Biochemist: What surface of the target does the binder cover? The target is a PLAT domain-containing protein from an Acidobacteriota bacterium, possibly just one domain of it, and the binder is a nanobody.

Target: MNAEDLNVKDRIESWNFELSTSGGLTGKGLGGITAGSDGKATASDGRNNCQDQLLDEETKELDRLIRKSNPARWRKKYAIPGNQHGYADQIHYSFKLTVKTSKGAQIFETTWYDQSAEKTPADLQAIVKQAWKTRDKAIAKCRK

Starting nanobody: EVQLVESGGGLVQAGGSLRLSCVASGITDDLFFMAWYRQPPGNERDWVATILGGMTMYADSVKGRFTVSRDNAKNTLYLQMNSLEPEDTATYYCWDNFNNIWGQGTLVTVSS

Predicted starting complex, target first:
């Protein structure tokens, strides 16, 4: 975390994020999505990538959620306490948010598993939910 | 608030079939991101299958034998389990990722 304790709402000039997955018995996860404030996105279903230009309304909703969030409070990893046997065969999720402000770039990176998703913060959950819906729409457009 | 209720578990002989249902109530986001997990007796909860938008994914141990599906008109998630083996014995749970809600579970026992 850079020196600024950001409620980052009005200071963000641009952003991009990567929601990625791995794990399960295949090791390949569920795919993911990379998207930026310029509306450019790459969606994946774990086998194929699909580049897309998001609708303005999709980009605006992601922008609203990111500006409303407080990524400085996100932990690097969310796990279920006492799980000494690991998360075998679960999907592993990684969310990497890069924001650019007048004072430089800041990177926030968080990981979790299916069983630890309930421990993640509500603002992260909201962004991730919208990211998955956006990924699904982009994949559907490519399949046409 | 979302509530999930599983049903359809029971005792079945190896090679048999069962279909589990998970009925959702409340605000459910159309069952967009749902999963099935199972917990064998004395063991940790293991991932079985996921439905995420238009995609389905399966653990290798059940691939080809189990099928996850949903019926949004009935707000119901299904797990069709064919060619059951004694190793499939577990309590099966549905999970709503977006609402972070688990069902109560339904027990499946597969006898040899």
């Amino acid at each position: 975390m850079n020196a600024e304790d950001l409620n980052v709402k009005d200071r963000i000039e641009s952003w991009n994020f990567e929601l990625s997955t791995s794990g399960g018995l295949t090791g390949k996860g569920l795919g993911g999505i990379t998207a930026g404030s310029d509306g450019k996105a790459t969606a994946s279903d774990g086998r194929n990538n699909c580049q897309d230009q998001l609708l303005d309304e999709e980009t605006k909703e992601l922008d609203r959620l990111i500006r409303k969030s407080n990524p400085a409070r996100w932990r690097k990893k969310y796990a279920i306490p006492g799980n000494q046997h690991g998360y075998a065969d679960q999907i592993h999720y990684s969310f990497k948010l890069t924001v650019k402000t007048s004072k430089g770039a800041q990177i926030f990176e968080t990981t979790w598993y299916d069983q630890s998703a309930e421990k993640t913060p509500a603002d992260l959950q909201a962004i991730v939910k919208q990211a998955w819906k956006t990924r699904d729409k982009a994949i559907a457009k490519c399949r046409k | 608030e979302v509530q999930l209720v599983e049903s359809g578990g029971g005792l079945v002989q190896a090679g048999g079939s069962l279909r589990l249902s998970c009925v959702a109530s409340g605000i459910t986001d159309d069952l967009f991101f749902m999963a099935w997990y199972r917990q064998p007796p004395g063991n940790e909860r293991d991932w079985v299958a996921t439905i995420l938008g238009g995609m389905t994914m399966y653990a290798d141990s059940v691939k080809g034998r189990f099928t996850v599906s949903r019926d949004n008109a009935k707000n119901t998630l299904y797990l069709q389990m064919n060619s059951l083996e004694p190793e499939d014995t577990a309590t099966y749970y549905c999970w709503d990722n977006f609402n972070n809600i688990w069902g109560q579970g339904t027990l499946v026992t597969v006898s040899s």

Structural biologist: It covers a helical stretch including target D114, E118, K129, W132, K133 and D136, plus Y93 on a strand and loop residues such as L25, L30 and D89. Numbering runs sequentially along each chain, not by an antibody scheme. Every structure and binding outcome here is a prediction from a modeled interface, not a measurement.

Biochemist: The starting nanobody is our running best. What does D29W do? D29 in CDR1 just grazes target K129 and K133.

Structural biologist: It is expected to hurt badly, and the variant has no reliable placement. Even with little contact, an aspartate may offer those lysines a favorable charge, which bulky, neutral tryptophan cannot.

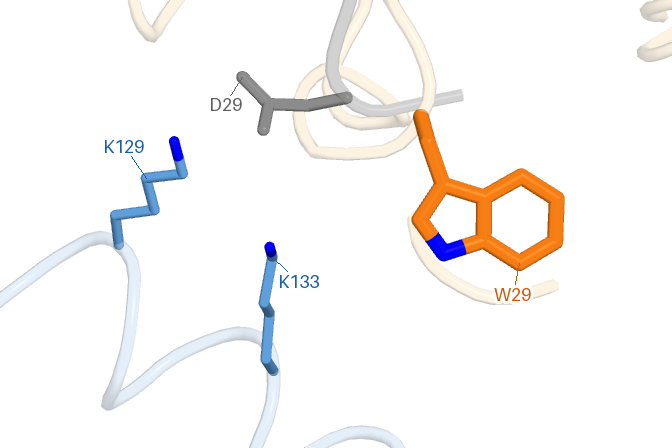
D29W near target K129 and K133, with the old side chain gray, the new one orange and target residues blue. Here and below, any dashes link polar atoms that lie close in one sampled model; the description keeps to bonds found in a majority of the models.

Biochemist: And F98N? This CDR3 phenylalanine rests against target K129 and W132.

Structural biologist: Computed binding goes down sharply, with no trustworthy pose. Phenylalanine probably fits closely against the tryptophan ring and the lysine's hydrocarbon stem, and a small amide cannot reproduce that.

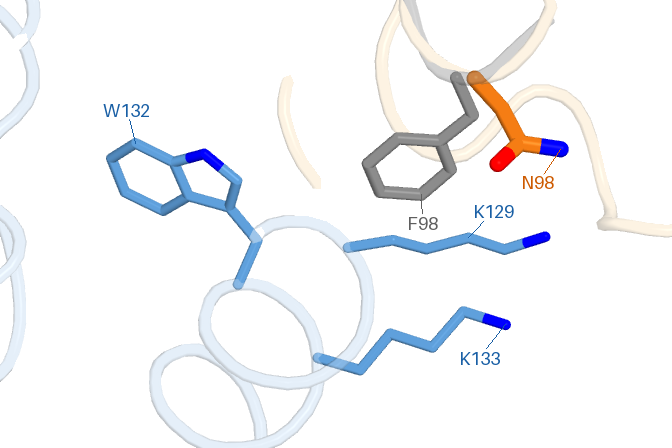
F98N beside target K129, W132 and K133.

Biochemist: What about F33V in CDR1, where the ring contacts target L30, Y93 and W132?

Structural biologist: That is expected to be a much weaker binder, and its position on the target is uncertain. Valine is hydrophobic too, but likely too short to span those three side chains.

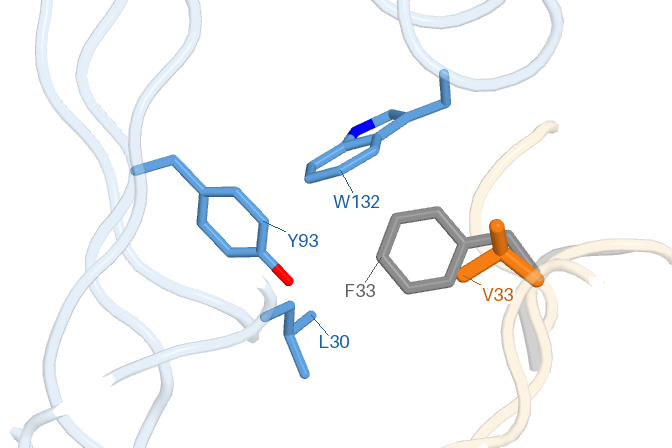
F33V with target L30, Y93 and W132.

Biochemist: How does F98S fare, replacing the ring against target K129 and W132?

Structural biologist: Computed binding falls a long way, and the complex is poorly defined. Serine presumably leaves most of the ring's space empty.

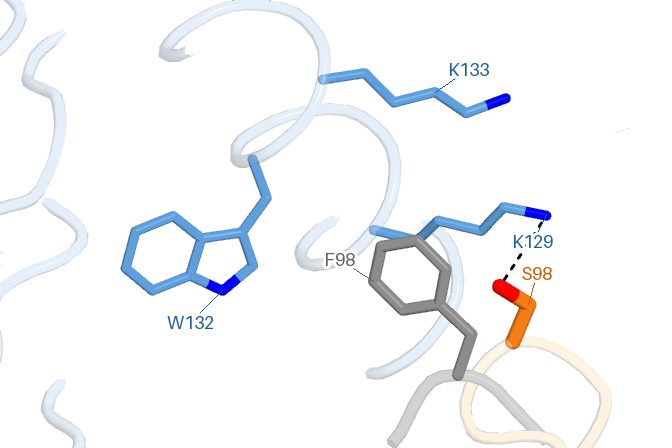
F98S near target K129, W132 and K133.

Biochemist: And F33K, at the contact with target L30, Y93 and W132?

Structural biologist: It is expected to hurt, though the drop is less severe than with valine. No dependable pose emerges. Lysine has length, but lacks a flat face and brings a charge to a largely nonpolar patch.

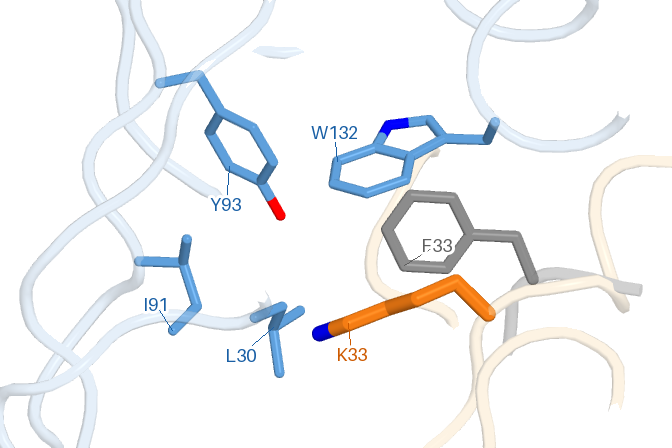
F33K among target L30, I91, Y93 and W132.

Biochemist: F32 in CDR1 lies against target W132, K133 and D136. What happens with F32E?

Structural biologist: Computed binding goes far down, with no convincing arrangement. Glutamate could in principle pair with K133, but it likely forfeits the ring's fit and may repel D136.

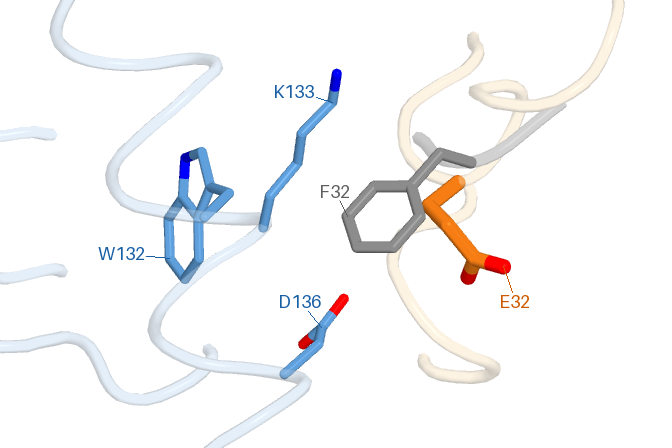
F32E beside target W132, K133 and D136.

Biochemist: What about G54N? The backbone of this CDR2 glycine hydrogen-bonds to target D136.

Structural biologist: It is expected to help, and becomes the running best. N54 keeps the backbone bond, adds a side-chain hydrogen bond to D136 and packs against it. An amide donor suits a carboxylate, which may explain the gain, although the whole pose also shifts.

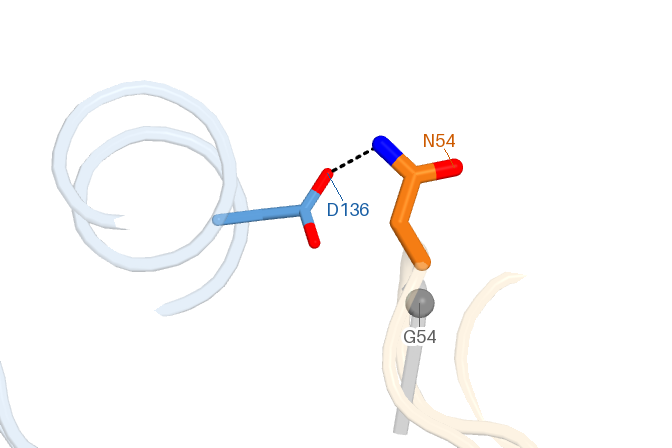
G54N next to target D136.

Biochemist: On that background, what does N100R do? N100 in CDR3 touches target E118 and hydrogen-bonds to the backbone of target Q115.

Structural biologist: Computed binding is about unchanged, so the swap is not kept. Arginine contacts target A117 and E118 and bonds to the backbone of target T120 instead. Meanwhile binder W47 loses target L25, and binder W95 loses target D114. The gains and losses may cancel.

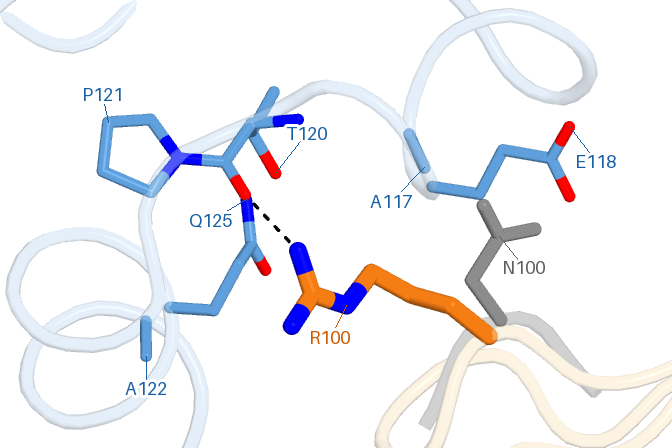
N100R with target A117, E118, T120, P121, A122 and Q125.

Biochemist: And G53D? That CDR2 glycine only brushes target D136.

Structural biologist: The variant is expected to be a far weaker binder, with no reliable pose. The loop may need glycine's small size or backbone freedom, and a carboxylate near D136 could add repulsion.

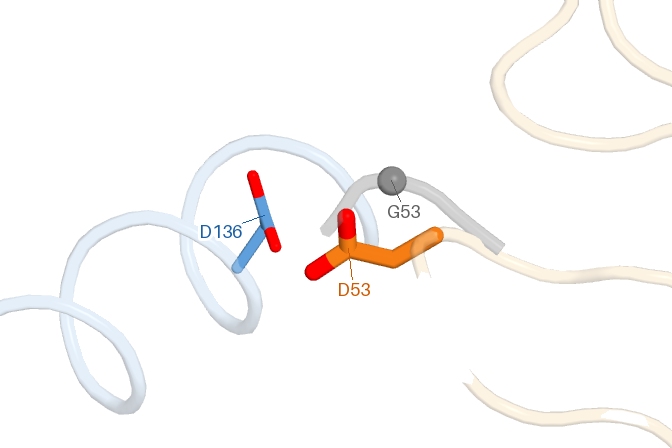
G53D near target D136.

Biochemist: What about F98Y, adding a hydroxyl to the ring against target K129 and W132?

Structural biologist: It is expected to hurt greatly, and the docking becomes uncertain. Aromatic character alone seems insufficient. The hydroxyl may lack room or a partner, though the contacts don't settle that.

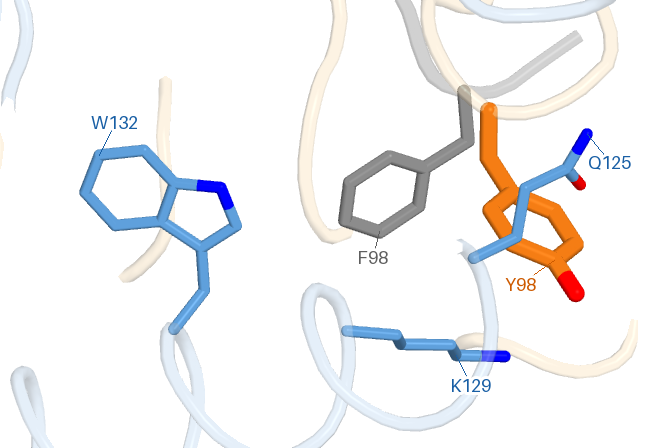
F98Y with target Q125, K129 and W132.

Biochemist: And F32W, a larger ring where phenylalanine meets target W132, K133 and D136?

Structural biologist: Computed binding drops steeply, without a credible pose. The double ring may be the wrong size or shape for this spot.

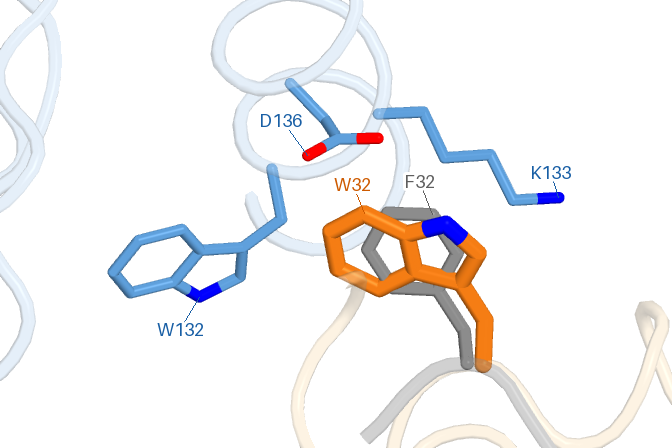
F32W against target W132, K133 and D136.

Biochemist: How does F32M do against those same three residues?

Structural biologist: It is expected to be a much weaker binder, again with no clear placement. Methionine is nonpolar, but its flexible chain probably cannot stand in for a rigid, flat ring.

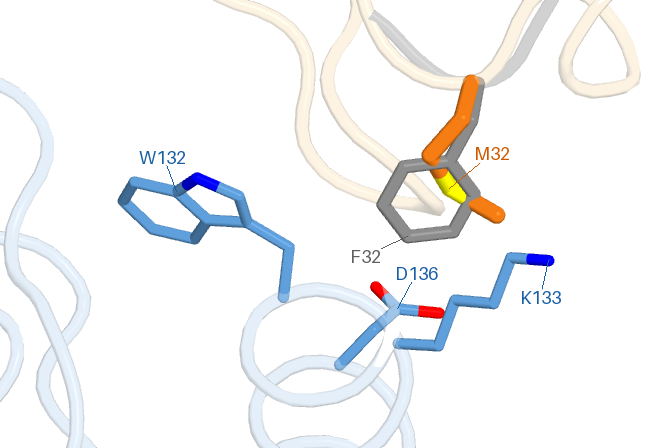
F32M near target W132, K133 and D136.

Biochemist: And F32D, at that contact with target W132, K133 and D136?

Structural biologist: Computed binding goes down heavily, and the complex is unresolved. Like glutamate, aspartate probably loses the packing while bringing negative charge toward D136.

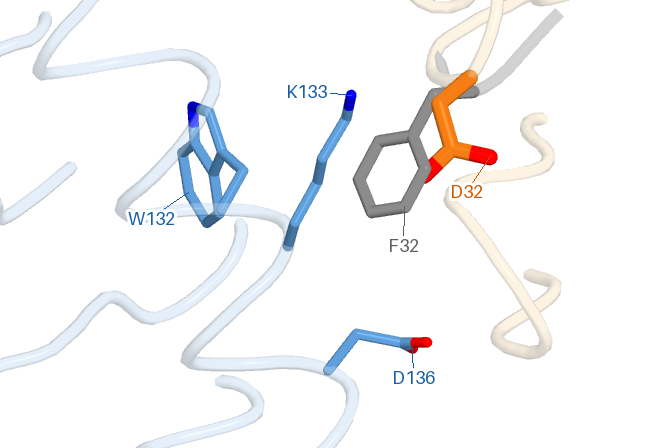
F32D alongside target W132, K133 and D136.

Biochemist: What does F32P do in place of the same ring?

Structural biologist: It is expected to hurt severely, with no dependable pose. Proline has little reach and may distort CDR1. With acidic, flexible and larger replacements all faring poorly too, phenylalanine's particular shape seems to matter.

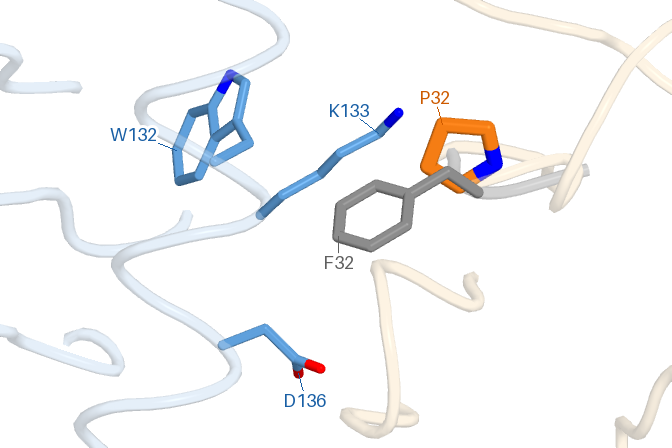
F32P with target W132, K133 and D136.

Biochemist: What about M55S? M55 in CDR2 leans on target L30 and D45.

Structural biologist: That is expected to be a stronger binder, so it joins G54N in the running best. S55 gives up those contacts and hydrogen-bonds to target R135. Binder T50 now touches target L30, and binder W47 trades target L25 for G24 and I91. A small hydroxyl may suit this charged edge while letting neighboring residues settle in.

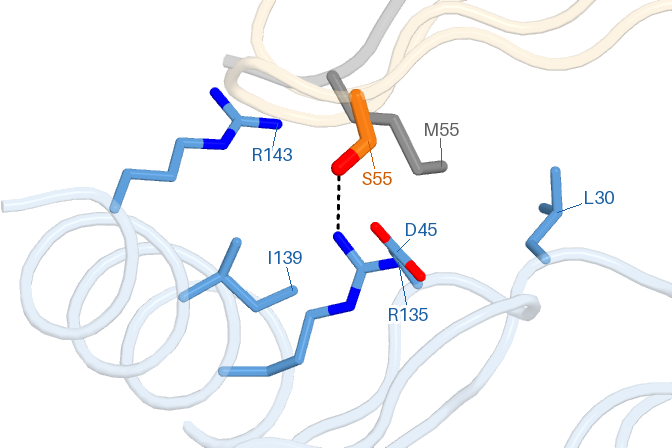
M55S near target L30, D45, R135, I139 and R143.

Biochemist: And G53H, where the glycine makes its faint contact with target D136?

Structural biologist: Computed binding goes down a great deal, and the pose cannot be trusted. Since histidine and aspartate both fare badly, crowding or backbone strain is a likelier cause than charge alone.

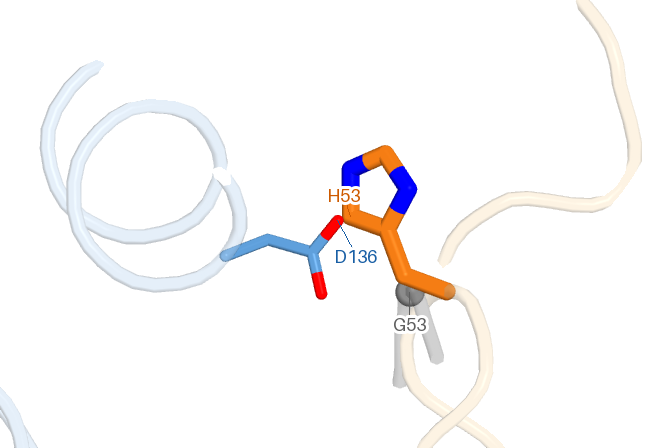
G53H beside target D136.

Biochemist: What does N100R do with S55 in place? N100 now lies against target A117 and E118.

Structural biologist: Here it is expected to help, and it enters the running best. R100 keeps both contacts, reaches target Q125 and hydrogen-bonds to the backbone of target T120. Binder W95 gains a hydrogen bond to target D114 and contact with A117, and the backbone of binder R45 bonds to target Q90, though binder F32 loses target W132.

A long, positive side chain plausibly suits this acidic neighborhood. The same swap made no real difference before M55S, so its value seems to depend on how the rest of the nanobody sits.

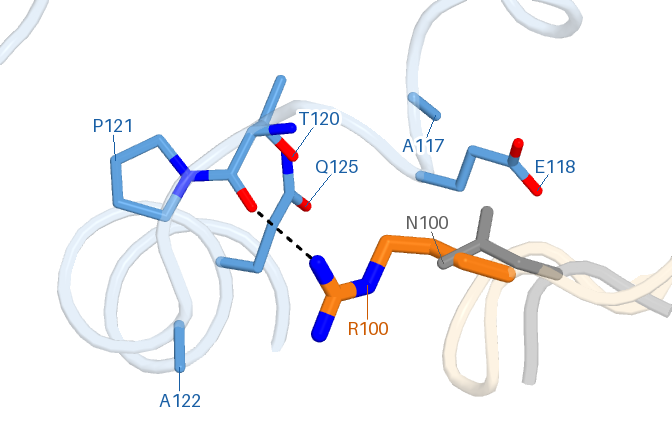
N100R beside target A117, E118, T120, P121, A122 and Q125.

Biochemist: And F33V on this background, where F33 still contacts target L30, Y93 and W132?

Structural biologist: It is expected to hurt badly, leaving no reliable pose. The gains elsewhere apparently cannot make up for losing that ring.

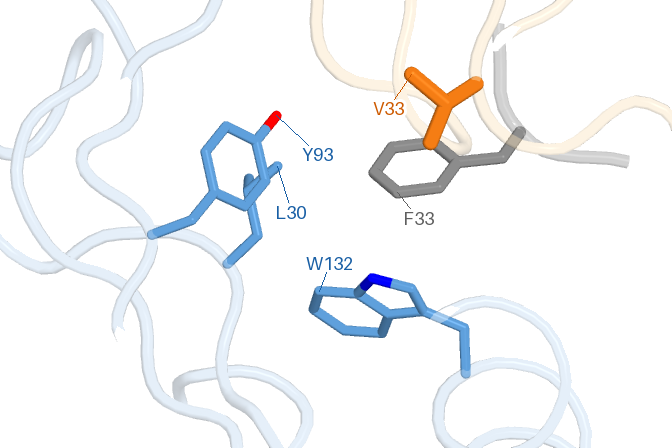
F33V among target L30, Y93 and W132.

Biochemist: Which design comes out best overall?

Structural biologist: G54N+M55S+N100R. It is expected to be a much stronger binder than the start, and its interface is predicted with confidence.

Final nanobody: EVQLVESGGGLVQAGGSLRLSCVASGITDDLFFMAWYRQPPGNERDWVATILGNSTMYADSVKGRFTVSRDNAKNTLYLQMNSLEPEDTATYYCWDNFNRIWGQGTLVTVSS

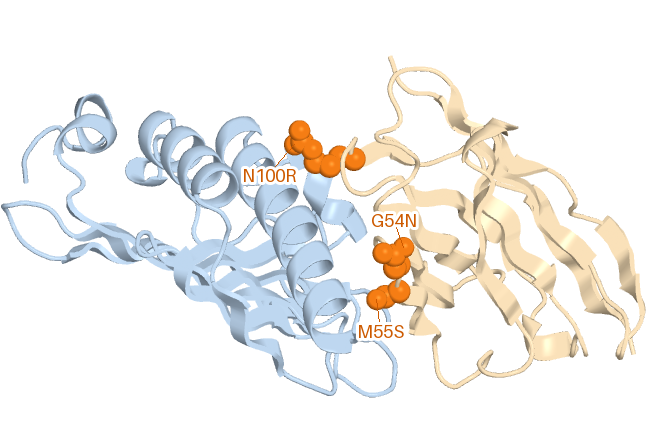
The whole final complex, with the target pale blue, the binder pale orange and side chains that differ from the start as orange spheres.

Biochemist: So what does this target want from a binder?

Structural biologist: The predictions favor phenylalanine at three binder positions: F33 against target L30, Y93 and W132; F98 against target K129, W132 and K133; and F32 against target K133 and D136.

Around them, they favor well-placed polar groups. Binder D29 forms a salt bridge with target K129 in the final model. Asparagine suits position 54 beside target D136, although only its backbone bond remains at the end. Serine suits 55, though its bond to target R135 also drops out, and with that serine present, arginine suits 100, reaching the backbone of target T120. Binder Y37, W95 and N97 all hydrogen-bond to target D114, and binder W47 covers target G24 and I91, but no variant tests those positions.

The predictions argue against replacing the three phenylalanines, even with another aromatic at 32 or 98, against trading D29 for a bulky neutral residue, and against crowding G53 with a side chain.